User: A tyrosine flanked by a proline and a phenylalanine marks a loop in this site on MutT, a DNA mismatch repair protein from Sporolactobacillaceae. How does a 78-residue minibinder meet it?

Target: MIRVDVAYAIILDEKQEKILMVENNRGNHNEWSLPGGEREKGETLEEAVTREVQEETGLAVEVGDVFSVNETFLDEQTHALFITMWANITGGTQEIQRPEEILAIEWKSLEEADRLMPYFPNGISALIQKHSNAVYHFESKV

Starting binder: GIKEIVEELAEEGKELSEEELIAKVSERLEGMSDEELVEFLEEVSDLGDEELWAAAVAVVREDPPHVLSILRYNATVR

Computed backbone of the complex, before any changes:
Amino acid sequence: MIRVDVAYAIILDEKQEKILMVENNRGNHNEWSLPGGEREKGETLEEAVTREVQEETGLAVEVGDVFSVNETFLDEQTHALFITMWANITGGTQEIQRPEEILAIEWKSLEEADRLMPYFPNGISALIQKHSNAVYHFESKV
Amino acid sequence: GIKEIVEELAEEGKELSEEELIAKVSERLEGMSDEELVEFLEEVSDLGDEELWAAAVAVVREDPPHVLSILRYNATVR
Repeated sequence: MIRVDVAYAIILDEKQEKILMVENNRGNHNEWSLPGGEREKGETLEEAVTREVQEETGLAVEVGDVFSVNETFLDEQTHALFITMWANITGGTQEIQRPEEILAIEWKSLEEADRLMPYFPNGISALIQKHSNAVYHFESKV
Repeated sequence: GIKEIVEELAEEGKELSEEELIAKVSERLEGMSDEELVEFLEEVSDLGDEELWAAAVAVVREDPPHVLSILRYNATVR
């Protein structure tokens, strides 16, 4: 059984009306997502989100609590956790850092985000409206 | 192929209610593999037909919902 953790940042604008998204280059197909990617060996969730946001958008963020955890078996061999963390911009300049992988960075309306991310059953907007939140606490690393 | 099926459904959908389009999409997707369903969703997304997209998502969410998880994974992880 292969285990994968995919870490994402949910970043809202100041008015909480728009969400930061990136357009990923997948060769024959491009796809919008939250900034994020696979957590690397040895990383905490906070480290993975911070790294992915910087690598994709050039922005520095402070990572907050868990927004959502989604669990699935992608196939008979792969067990995935998708962990989405609240994050707030603390610095940096919004700029595509890896143009071969990221085609665009845009602030999307929540309505458009719901359409682009169908894997949230009632839309990501519904979770935002009810202030979806669970405590994230990094305890220790040996 | 999958692109032709998407184009046919988009054309047929112009005359259908949301419920009728969902039923038509459900019939058309029956028997497709996970890989074919992912390709279908990607082609609908590329086409930009919001009504067809909503219908396709509704159908796949009911069975099999893990295809939406595959779409999520493929979007961000290579």

Advisor: That is target Y119, which meets L68 and R72 of the binder's helix 5. The same helix lies across target strands bearing V6, Y8, L74 and F82. Helix 4 reaches target R115, P118 and P121, and helix 3 touches target H29. Every structure and binding verdict here is computed, not measured.

User: What does S45E+A75W do to the starting design?

Advisor: The mutant is a poorer predicted binder. In helix 5, tryptophan extends the alanine's contact with target E31 to P118 and Y119. In helix 3, however, glutamate replaces a barely engaged serine and puts negative charge near E31. Repulsion may outweigh the added packing, though the swaps aren't separated. The start remains the incumbent.

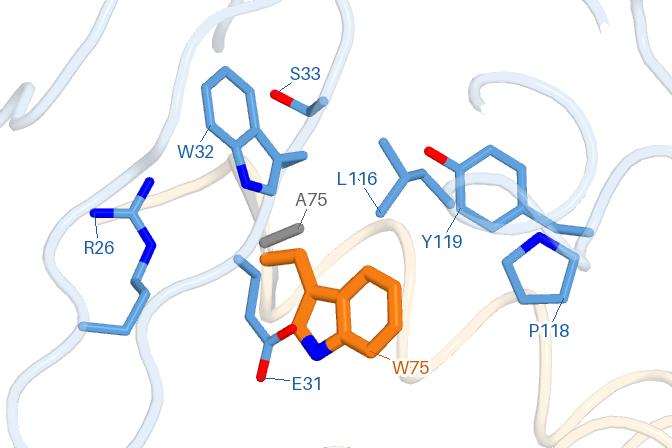
A75W near target E31, P118 and Y119, with the old side chain gray, the new one orange and target residues blue. In every panel, a dashed line is a polar contact in that particular model; the discussion ignores those that don't recur across predictions.

User: And E42K+S69V+Y73H?

Advisor: That is a far poorer predicted binder, with no reliable placement on the target. In the incumbent, E42 rests on target H29, S69 hydrogen-bonds to target T72, and Y73 covers target V6, L74 and F82. A smaller, more polar histidine may suit that greasy patch badly, but any of the swaps could contribute.

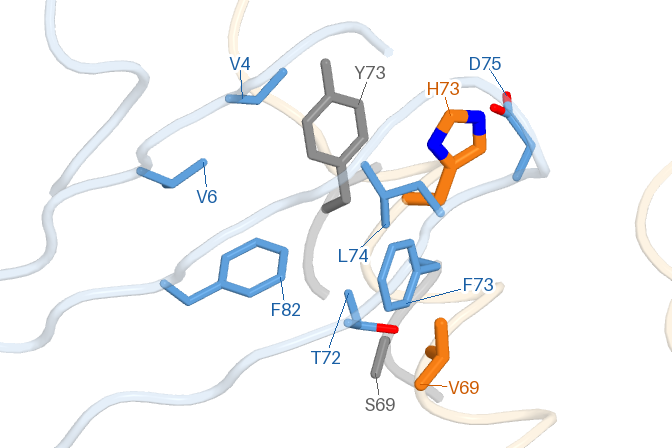
Y73H and S69V beside target V6, T72, L74 and F82.

User: How does R72M+N74R+A75W compare?

Advisor: It is a better predicted binder and becomes the incumbent. M72 gives up arginine's hydrogen bond to target N70, keeps the packing on N70, F82 and Y119, and adds packing and a backbone hydrogen bond with target Y8. Flexible, uncharged methionine plausibly suits these aromatic surroundings. W75 again reaches target P118 and Y119, while R74 keeps the backbone bond to target R26. The credit belongs to the set.

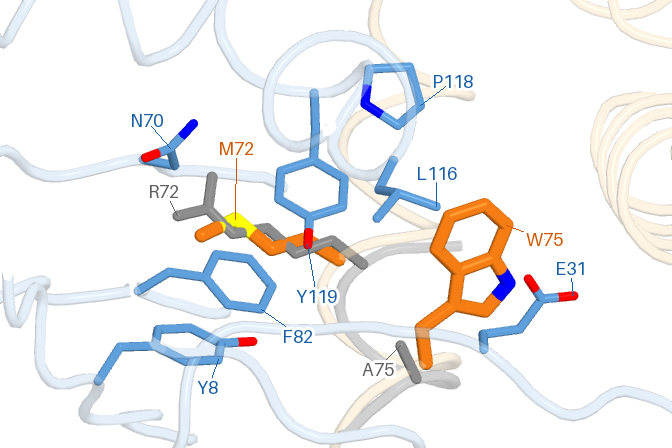
R72M and A75W among target Y8, F82, P118 and Y119.

User: What about E42D+D46E+T76K?

Advisor: This mutant is a far poorer predicted binder, and its pose is uncertain. The acid swaps alter side-chain reach at target H29. T76K replaces a compact helix 5 residue that packs on and hydrogen-bonds to target Y8. A long, charged lysine could be hard to fit there.

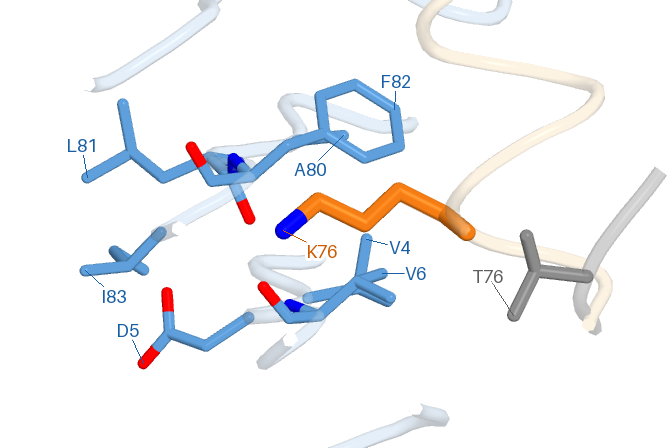
T76K, with the mutant laid onto the incumbent's pose, near target V4, V6 and F82.

User: Next, E50R+L71E?

Advisor: The pair gives a far poorer predicted binder, with no dependable pose. E50, in helix 4, lies against target R115, so arginine reverses the charge beside a positive residue. L71 only grazes target P118 and Y119, but glutamate would bring charge to those rings and might unsettle helix 5. This mutant cannot tell the explanations apart.

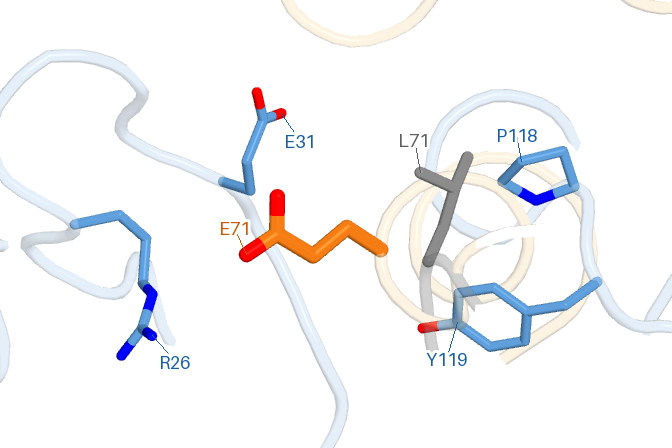
L71E, with the mutant laid onto the incumbent's pose, near target P118 and Y119.

User: What happens with S45K+D46E+I70L?

Advisor: It is about as good a predicted binder as the incumbent, which stays. K45 turns serine's hydrogen bond with target E31 into a salt bridge, and L70 packs on target L74, which isoleucine only brushes. Meanwhile, E46 loses aspartate's hydrogen bond and packing with target H29. The gains and losses may cancel.

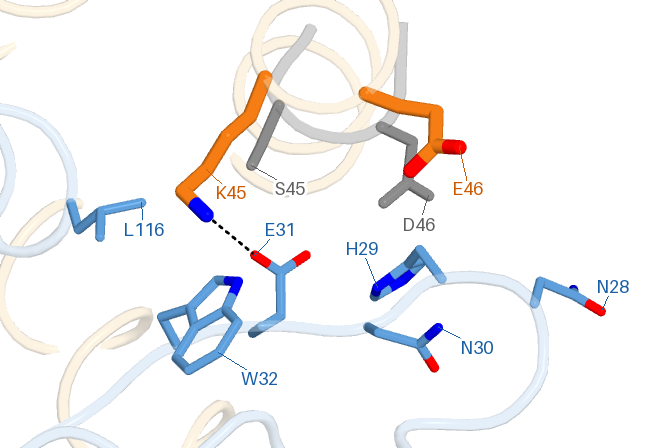
D46E and S45K near target H29 and E31.

User: And E50R+P64A?

Advisor: Here the mutant is a better predicted binder, and it takes over as incumbent. R50 still packs on target R115, despite their shared charge, and forms a salt bridge with target E112. Position 64, in a binder loop, has no lasting target contact as either residue, so any effect there is probably indirect. Since R50 is tolerated here, L71E becomes the likelier cause of the earlier loss.

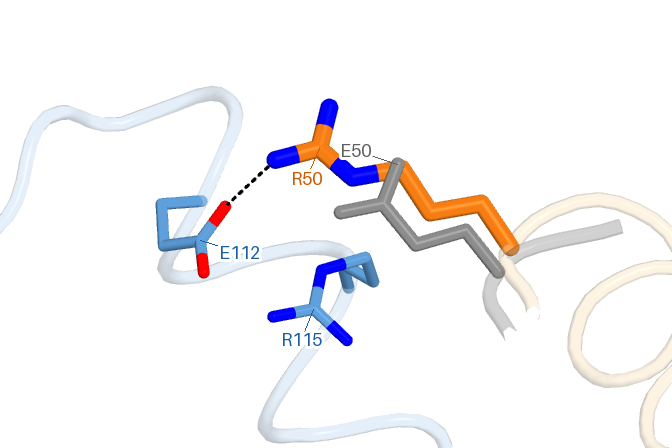
E50R beside target E112 and R115.

User: How does E42K+D46Q fare?

Advisor: It is a poorer predicted binder. Both original acids contact target H29. K42 leaves it and merely grazes target E31, while Q46 moves its hydrogen bond and packing to target N28. Binder S45 also loses its bond to E31. The new contacts seem an inadequate trade for helix 3's hold on the histidine.

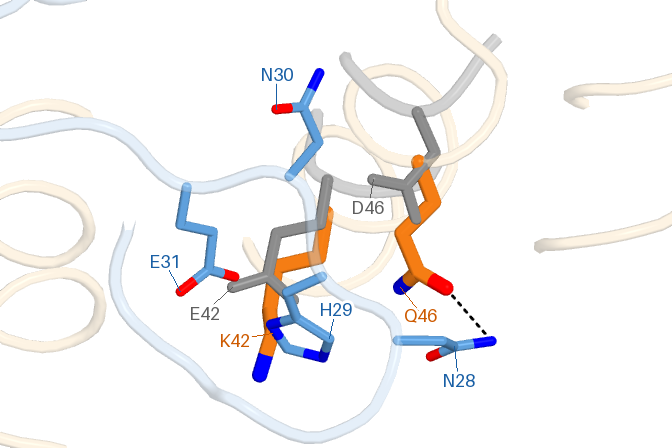
D46Q and E42K along target N28, H29, N30 and E31.

User: What of E42N+R78L?

Advisor: The result is a far poorer predicted binder. N42 still packs on target H29, although without a charge. At the binder's tail, R78 packs and forms a salt bridge with target E101, whereas leucine only skims target R26. Losing that charge pair is the most visible explanation, and binder R61 also slips off target P121.

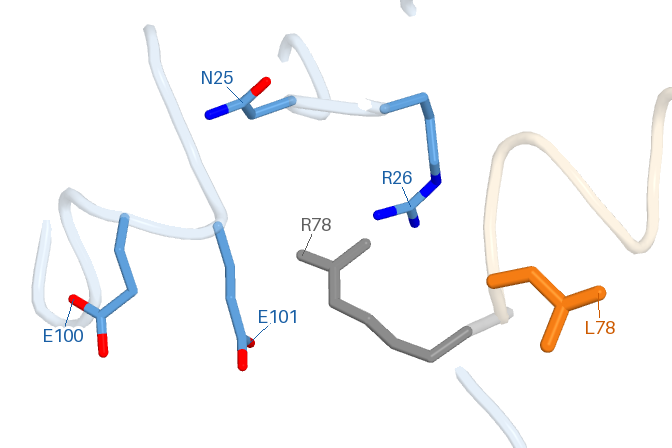
R78L near target R26 and E101.

User: Then E42D+R61I?

Advisor: That makes a far poorer predicted binder, for which no pose can be trusted. R61, in helix 4, hydrogen-bonds to the backbone of target P118 and packs on P121. Isoleucine has neither the reach nor a side-chain donor for that bond. The shorter acid at binder position 42 may also lose touch with target H29.

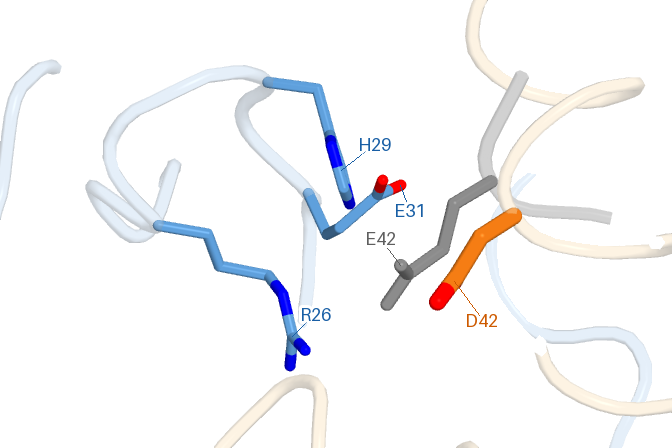
E42D near target R26, H29 and E31.

User: What does M72A+R78E change?

Advisor: It yields a far poorer predicted binder. A72 keeps only target Y119, giving up methionine's contacts with Y8, N70 and F82, and binder W75 comes off target P118. E78 loses the salt bridge to target E101, an acid it would repel. A hollowed-out center and a released tail could both matter.

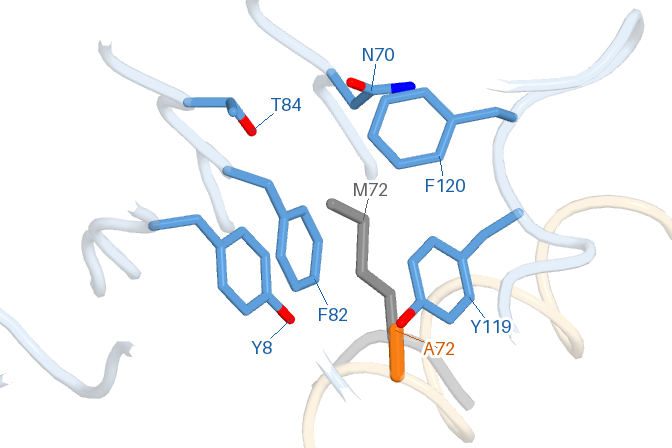
M72A amid target Y8, N70, F82 and Y119.

User: And S45E+S69G?

Advisor: This one is a better predicted binder and the new incumbent. E45 trades serine's hydrogen bond with target E31 for one with target H29, though it sits near E31's like charge. S45E also appears in the first mutant, without that bond, so its value may depend on context. G69 gives up serine's packing on target T72 and only lightly touches T72, L74 and F82. Removing the side chain may let helix 5 settle, since binder I70 now packs on target L74.

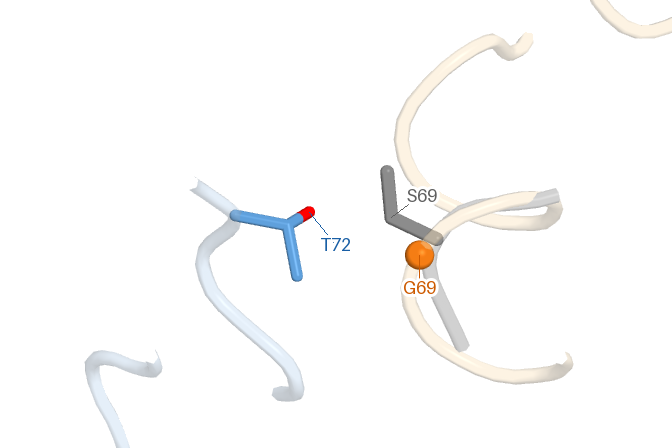
S69G beside target T72.

User: How about D46S+G69N?

Advisor: The mutant is a poorer predicted binder. S46 loses aspartate's hydrogen bond to target H29. N69 gains bonds to target N70 and the backbone of E71, and packs on T72, but binder W75 loses target Y119. Filling the space at position 69 may shift the helix, so added hydrogen bonds need not mean a better fit.

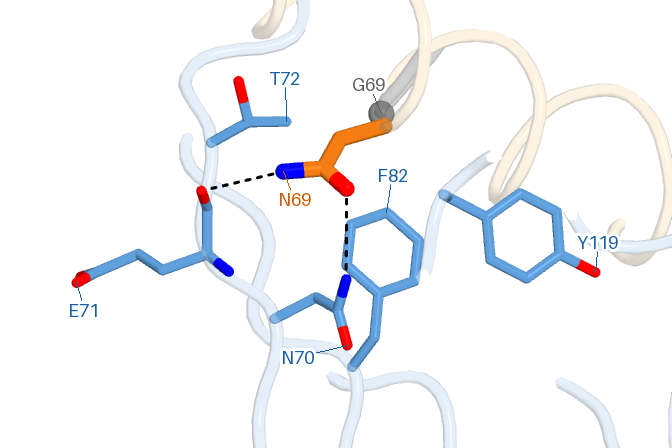
G69N near target N70, E71 and T72.

User: What comes of I70V+Y73I+R78K?

Advisor: A far poorer predicted binder, lacking a credible pose. The swaps look mild, yet valine shortens the side chain against target L74, isoleucine removes the broad ring over target V6, L74 and F82, and lysine changes the group paired with target E101. As with Y73H, the lost tyrosine is a suspect, but it is not isolated.

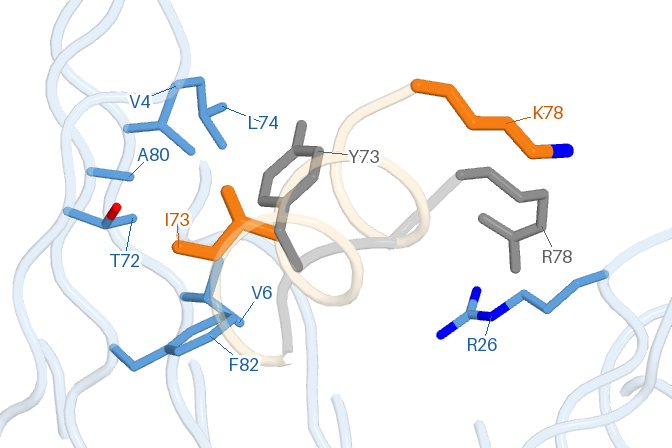
Y73I and R78K with target V6, R26, L74 and F82.

User: And D46E+M72W+W75L?

Advisor: It is a far poorer predicted binder, and the modelled placement is unreliable. Rigid tryptophan may crowd the space methionine fills among target Y8, N70, F82 and Y119. Leucine is probably too small to span target E31, P118 and Y119 as W75 does. D46E risks the bond to target H29, though an earlier mutant carries it without a net loss.

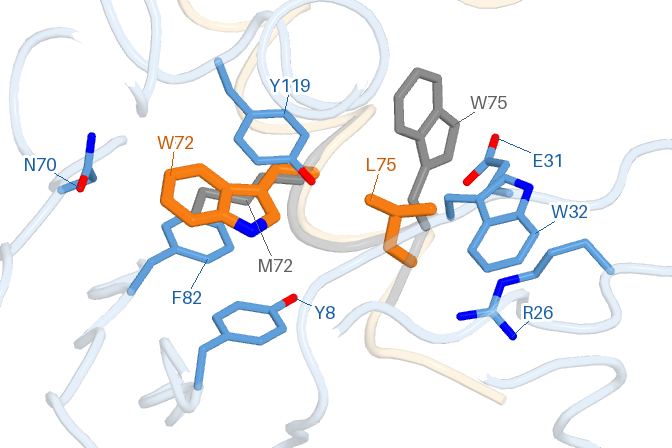
W75L and M72W among target Y8, E31, F82 and Y119.

User: What about R50K+W75L?

Advisor: This too is a far poorer predicted binder with no settled pose. Lysine keeps the positive charge beside target R115, where R50 now packs without its E112 salt bridge. The bigger chemical change is losing the tryptophan ring against target E31, P118 and Y119, which makes W75L the likelier cause.

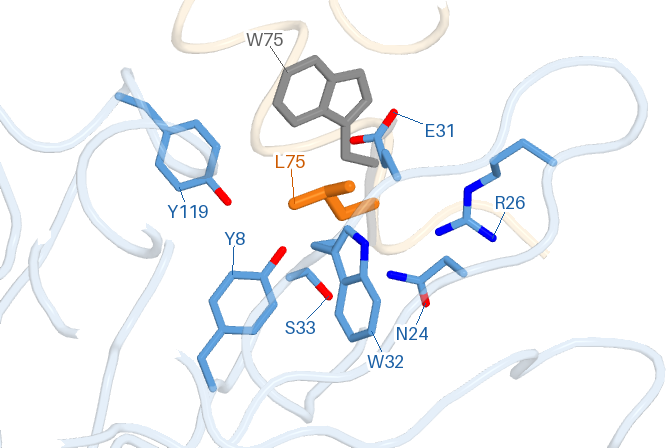
W75L near target N24, R26, E31 and Y119.

User: How does E42K+W75L do?

Advisor: It is a far poorer predicted binder. K42 keeps the packing on target H29 and turns a like-charge approach to E31 into a salt bridge. L75, however, holds no consistent target contact, losing both the ring's packing and the backbone bonds to target N24 and R26. Binder T76 also loses its hydrogen bonds to target Y8 and R26. The new charge pair apparently cannot replace that network.

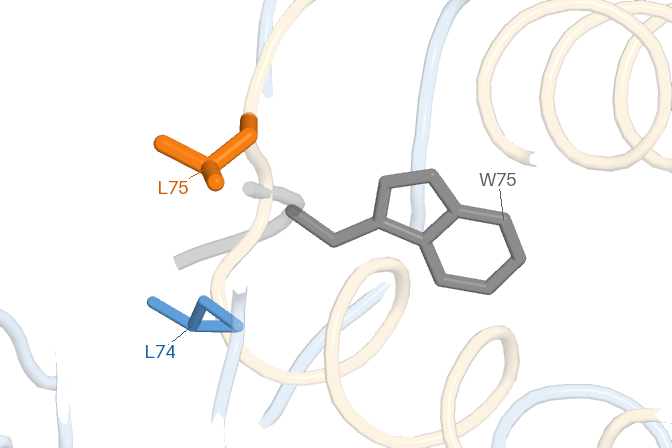
W75L near target L74, with the old binder laid onto the new pose.

User: Which design comes out best, and what does this target want?

Advisor: The incumbent, carrying S45E+E50R+P64A+S69G+R72M+N74R+A75W, is a far better predicted binder than the start.

Its sequence: GIKEIVEELAEEGKELSEEELIAKVSERLEGMSDEELVEFLEEVEDLGDRELWAAAVAVVREDAPHVLGILMYRWTVR

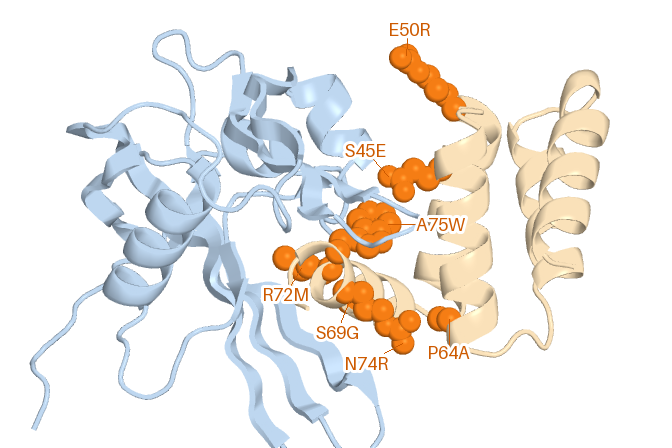
The whole final complex, with the target pale blue, the binder pale orange and side chains that differ from the start as orange spheres.

Every mutant combines swaps, so individual preferences are inferences. The predictions favor close-fitting, largely nonpolar side chains on binder helix 5: methionine at 72 among target Y8, F82 and Y119, tyrosine at 73 over target V6, L74 and F82, and tryptophan at 75 against target E31, P118 and Y119. They also favor compact threonine at 76 for target Y8 and little bulk at 69.

Around that center, they favor binder W53 and V57 against target P118, R61 reaching its backbone, R50 along target R115, and R78 paired with target E101. Acids at binder positions 42, 45 and 46 attend to target H29, while mutants that gain a salt bridge to target E31 show no predicted improvement.

The changes to avoid, on these predictions, are shrinking binder residues 73 or 75, making 72 tiny or bulky, putting charge at 71 or 76, and removing the arginines at 61 or 78.